# Reading binder mutations at the surface of HypC

The target is the hydrogenase maturation factor HypC: MCLAIPGRITSVSGDDPIMRLGRVDFGGIVKEINLAYVPEARVGDYVLAHVGFALTVIDEAEALRVFGHLEEIARIGAAEAAQ

The starting design is a 94-residue minibinder: SEEARRRRRREVFKQPLRAFNDWSGEDYFSEEKTEEVLEKFEEAVDKGKSPAEIKEVLEEALKDVVEEQGASPEDIEDAKDLAGHIVKVYVMMQ

The site on HypC spans strands and loops. It offers nonpolar side chains, including I18, M19, I33, V51 and F53, alongside polar or charged ones such as D16, K31, N34 and H50. The binder meets it with helices 1 and 4.

All structures and outcomes here come from a computed model, so they are plausible predictions that no measurement has confirmed. Each candidate carries binder mutations made on the reference, meaning the best design so far.

## W23A and D27N

W23, on helix 1, rests against HypC's I5, I33, A49, H50 and V51, while the binder's loop residue D27 has no lasting target contact. What happens when they become alanine and asparagine?

Predicted affinity falls sharply, and the starting design remains the reference. The model cannot place this candidate reliably. Losing the broad tryptophan ring is the likelier cause, though the mutations are not tested separately.

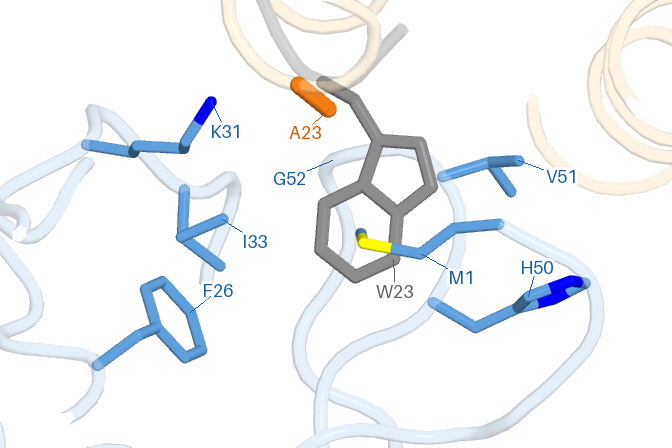
W23A, with the old side chain in gray, the new one in orange and target residues, including I33, H50 and V51, in blue. In every panel, a dashed line is a polar contact in that particular model; the discussion ignores those that don't recur across predictions.

## P16A and V89L

P16, on helix 1, touches HypC's F53, and V89, on helix 4, touches its I18 and F53. How do alanine at 16 and leucine at 89 fare?

Predicted affinity rises greatly, and both mutations pass into the new reference. A16 only grazes target F53, while L89 keeps both of valine's partners. Binder Q15 moves its hydrogen bond from target N34 to the M19 backbone, and W23 reaches target G52. Meanwhile, D22 loses its salt bridge to target K31, and L82 eases off target F53.

Removing proline may regularize the helix, and leucine may fill the nonpolar patch better, but neither can be credited alone.

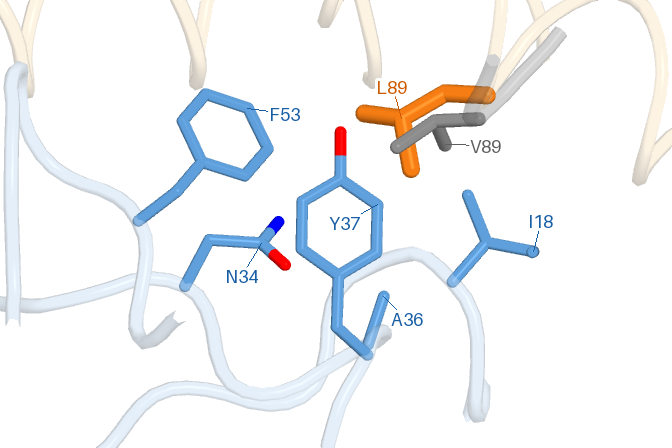
V89L beside target I18, Y37 and F53.

## W23E and H85W

W23 covers the target patch around I33 and V51. H85, on helix 4, lies against HypC's Y37 and F53 and hydrogen-bonds to the tyrosine. What do glutamate at 23 and tryptophan at 85 do?

The pair is expected to hurt badly and is dropped. No dependable binding arrangement emerges. A charge on a largely nonpolar patch could be responsible, as could a bulky ring replacing the hydrogen-bonded histidine.

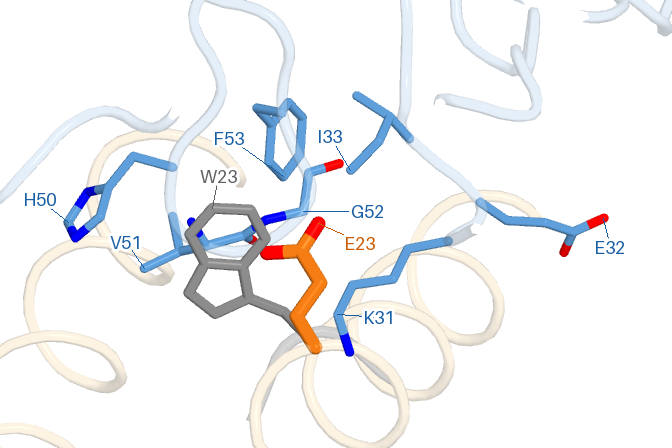
W23E, overlaid on the reference's pose, near target K31, I33 and V51.

## V12A

On helix 1, V12 touches HypC's I18 and M19. Does trimming it to alanine matter?

Predicted affinity holds about level, so V12 stays. A12 keeps only the contact with target M19, but binder R8 now meets target I18 and A16 settles against target F53. These small shifts may offset the loss.

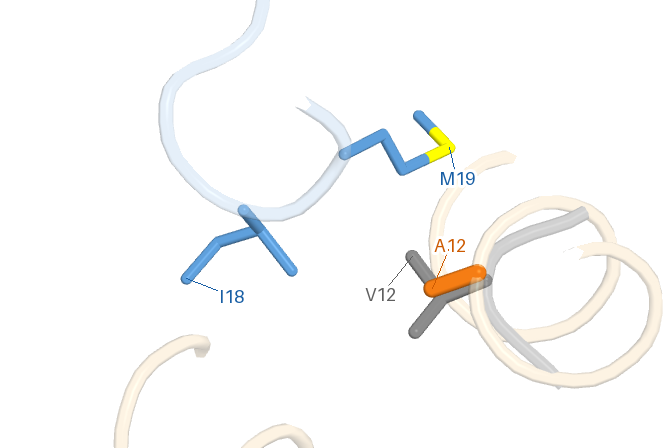
V12A beside target I18 and M19.

## E11A and W23N

E11, on helix 1, leans on HypC's M19, and W23 spans the target from I5 and I33 to the A49–G52 stretch. What follows from alanine at 11 and asparagine at 23?

Predicted affinity falls steeply, and neither is kept. A11 hardly reaches target M19, and N23 merely brushes target K31, E32, I33 and G52. The binder's adjacent D22 also loses contacts. Asparagine is probably too small and polar to stand in for the ring, although E11A may contribute.

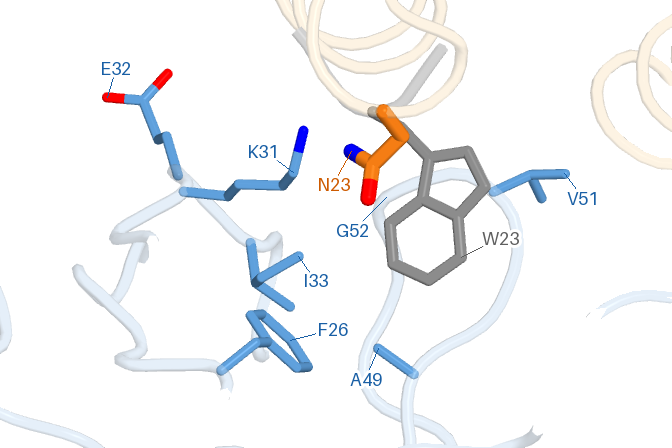
W23N among target K31, E32, I33 and G52.

## W23I and L89Y

W23 sits against HypC's I33 and V51, and L89 against its I18 and F53. How does the site respond to isoleucine and tyrosine in their respective places?

Together they are expected to hurt severely, leaving the reference unchanged. The binder's placement is too uncertain to read contacts from. Isoleucine is nonpolar but may lack the necessary breadth, and tyrosine may crowd the space that leucine occupies.

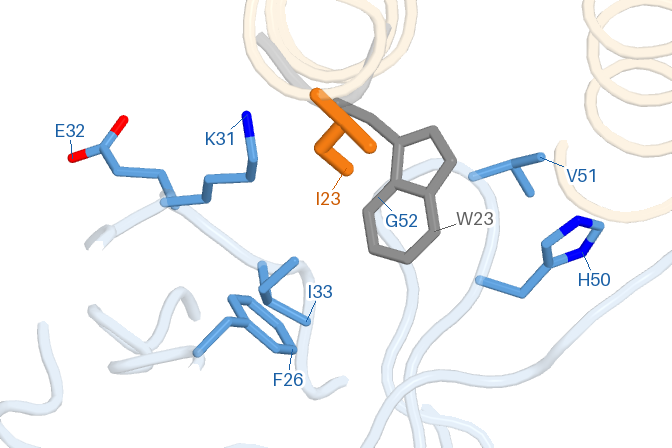
W23I, overlaid on the reference's pose, near target I33, H50 and V51.

## E11Q and D78E

E11 touches HypC's M19, while D78, on helix 4, hydrogen-bonds to its H50 and touches its V51. What if the first loses its charge and the second grows by one carbon?

Little changes in predicted affinity, and the reference stands. Q11 still meets target M19. E78 gives up the hydrogen bond and lies against target C2 and V51, suggesting that the bond is dispensable or that the new contact compensates.

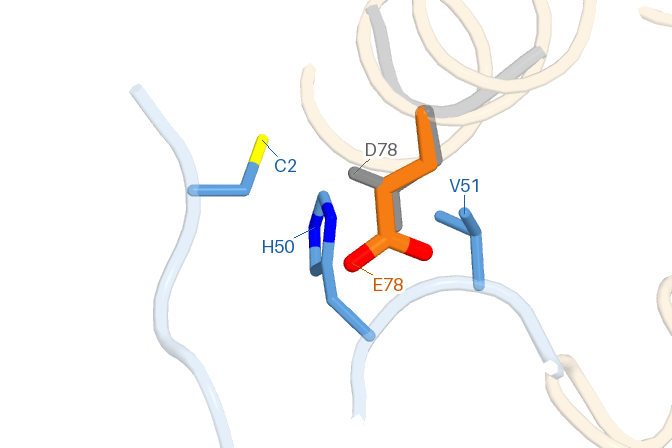
D78E beside target C2, H50 and V51.

## L89R

L89 contacts HypC's nonpolar I18 and F53. What does a long, positively charged arginine do here?

This single mutation is expected to hurt greatly, so leucine remains. R89 touches the same partners and even adds a hydrogen bond to the backbone of target I18. The likely cost is drawing a charge out of water into greasy surroundings, which that bond may not repay.

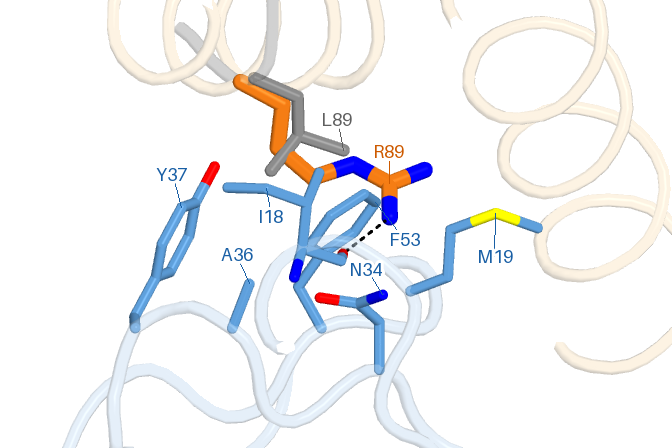
L89R near target I18, M19 and F53.

## W23M and K88V

W23 reaches across HypC's I5, I33 and A49–G52, and K88, on helix 4, lies along its Y37. How do methionine at 23 and valine at 88 compare?

Predicted affinity falls a long way, and the candidate is set aside. V88 still touches target Y37, but M23 holds only target K31 and I33. Every replacement of W23 has come with a second mutation, yet the shared result suggests that this patch needs a large, flat ring.

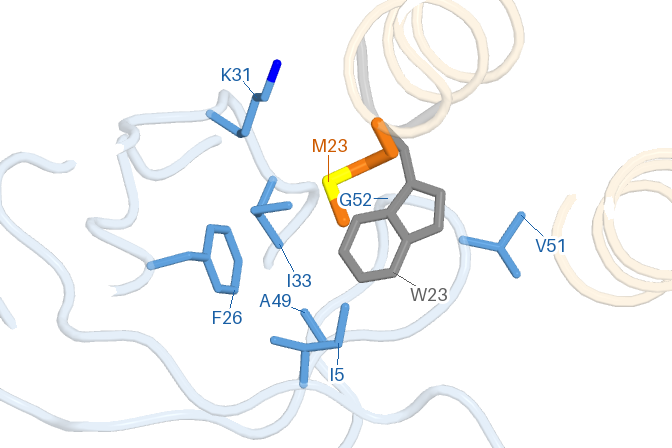
W23M among target I5, K31, I33 and V51.

## D78V and D81I

Both helix 4 aspartates contact HypC's H50, D78 through a hydrogen bond, and D78 also touches its V51. What comes of making both nonpolar?

Predicted affinity falls, so the aspartates stay. V78 meets target C2 and V51, while I81 only skims target H50 and V51. The missing hydrogen bond is an incomplete explanation, since D78E also loses it. Perhaps this edge prefers polar residues, or two β-branched side chains weaken the helix.

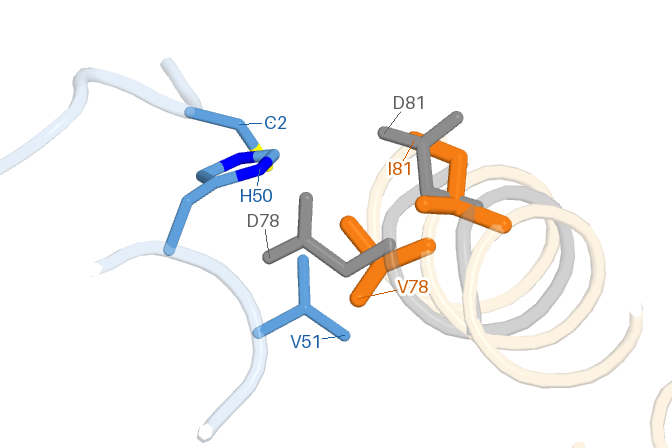
D78V and D81I beside target C2, H50 and V51.

## E11R

E11 rests on HypC's M19. Does reversing its charge make a difference?

The mutation is expected neither to help nor to hurt appreciably, and is not adopted. R11 touches target M19 just as glutamate and glutamine do, so this contact probably depends on the side chain's carbon stem more than its tip.

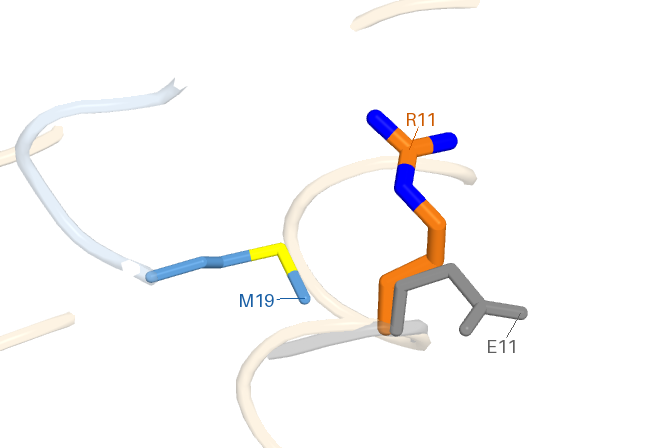
E11R beside target M19.

## R8E and L89F

R8, on helix 1, forms a salt bridge with HypC's D16, and L89 meets its I18 and F53. What is the effect of glutamate at 8 with phenylalanine at 89?

A large fall in predicted affinity rules the pair out. E8 puts a negative charge near the negative target D16. F89 contacts target I18, A36 and Y37 but leaves F53, and binder M92 loses target I18. Either repulsion or an ill-fitting ring could explain the result.

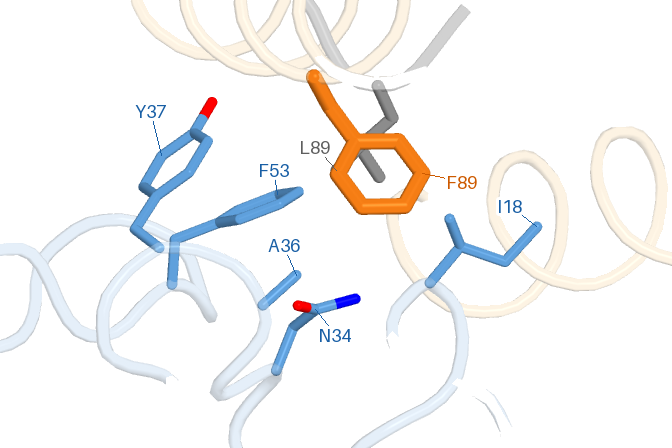
L89F among target I18, A36, Y37 and F53.

## K88R

K88 lies against HypC's Y37. How does arginine, another long, positive residue, perform there?

Predicted affinity is essentially unchanged, and lysine is retained. R88 keeps the contact, and binder H85 additionally touches target V51. Either side chain seems able to cover the tyrosine.

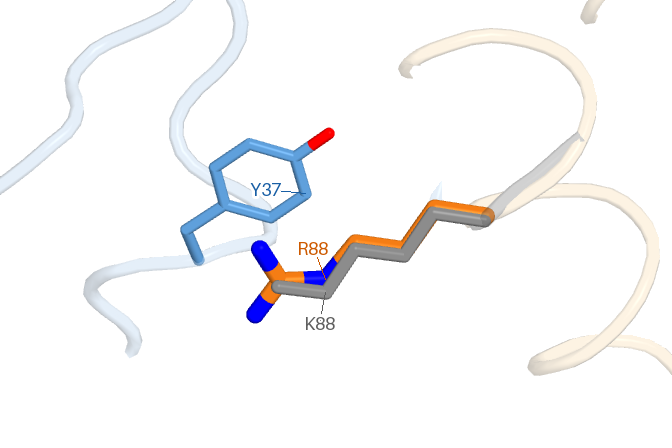
K88R beside target Y37.

## A19L

A19, on helix 1, makes only glancing contact with HypC's E32 and G52. What happens when it becomes leucine?

Predicted affinity rises, and this candidate becomes the reference. L19 fits against target L21, E32 and N34. Along the same helix, R8 gains contact with target I18, Q15 hydrogen-bonds to target N34 again, and R18 forms a salt bridge with target E32. Leucine probably fills a gap and seats the helix more snugly.

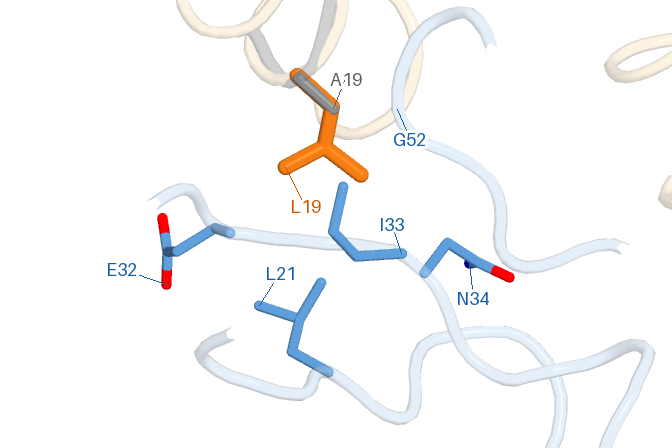
A19L near target L21, E32 and N34.

## L19F and L82F

L19 now contacts HypC's L21, E32 and N34, while L82, on helix 4, scarcely reaches its V51 and F53. What does phenylalanine at both positions bring?

The combination is expected to hurt substantially, so both leucines remain. F19 keeps the same partners and F82 presses on target V51 and F53. However, binder Q15 loses its hydrogen bonds to target M19 and N34, and R8 leaves target I18. One or both rings may wedge helix 1 out of position.

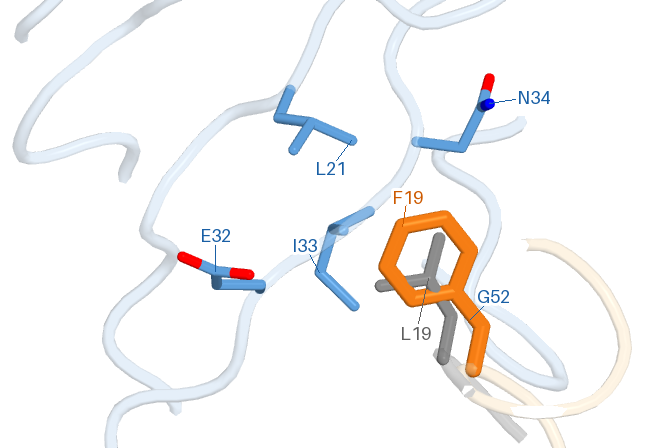
L19F near target L21, E32 and N34.

## R8E

R8 pairs with HypC's D16 and touches its I18. What does glutamate do here on its own?

Predicted affinity barely moves, and R8 stays. E8 again sits near the like charge of target D16, so the salt bridge appears to matter little, perhaps because water screens it. This points to L89F as the cause of the earlier fall, although the reference has changed since then.

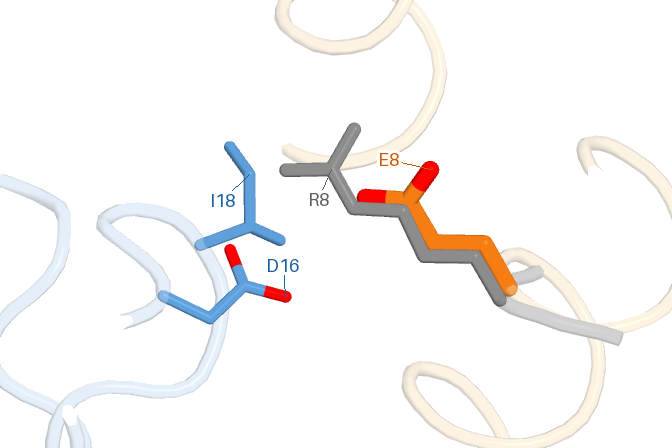
R8E beside target D16 and I18.

## D81K

D81 rests against HypC's H50. How does a positive lysine fare in its place?

Predicted affinity stays about the same, and the reference is kept. K81 touches target H50 and extends to C2. Position 81 apparently needs no negative charge, and the added contact brings no clear benefit.

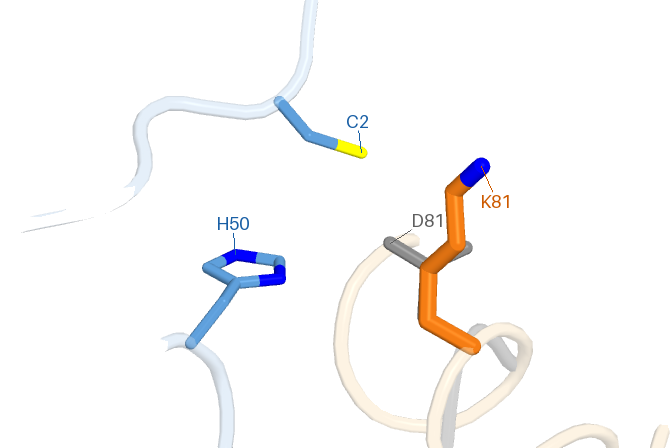
D81K beside target C2 and H50.

## The resulting design

The best design overall carries P16A, V89L and A19L. Its predicted affinity is far above that of the start, and its interface is modelled with confidence.

Its sequence is: SEEARRRRRREVFKQALRLFNDWSGEDYFSEEKTEEVLEKFEEAVDKGKSPAEIKEVLEEALKDVVEEQGASPEDIEDAKDLAGHIVKLYVMMQ

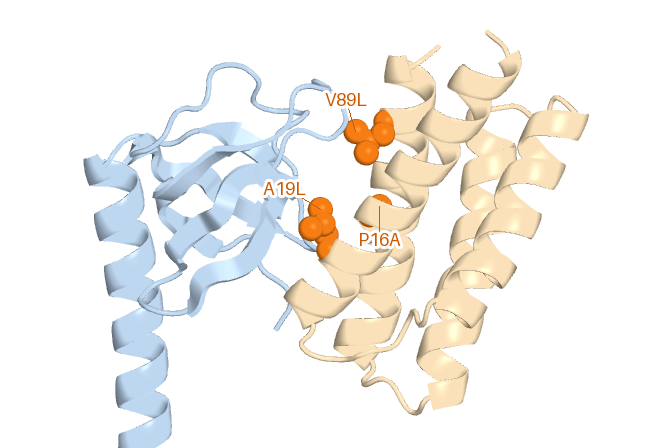
The whole final complex, with HypC in pale blue, the binder in pale orange and the side chains changed by P16A, A19L and V89L as orange spheres.

## What HypC wants from a binder

The predictions favor nonpolar side chains of well-matched size. On helix 1, that means tryptophan at 23, spread over target I5, I33 and A49–G52, and leucine at 19 against target L21, E32 and N34. On helix 4, it means leucine at 89 against target I18 and F53, a choice favored together with alanine in place of proline at 16. Hydrogen bonds from binder Q15, D22 and H85 surround these contacts, though their individual worth is untested.

Charge appears flexible at binder positions 8, 11 and 81, and modest substitutions are tolerated at 12, 78 and 88. The predictions argue against arginine at 89 and, on the evidence of paired mutations, against replacing W23, placing an aromatic ring at 89, enlarging both 19 and 82 to phenylalanine, or putting β-branched nonpolar residues at both 78 and 81.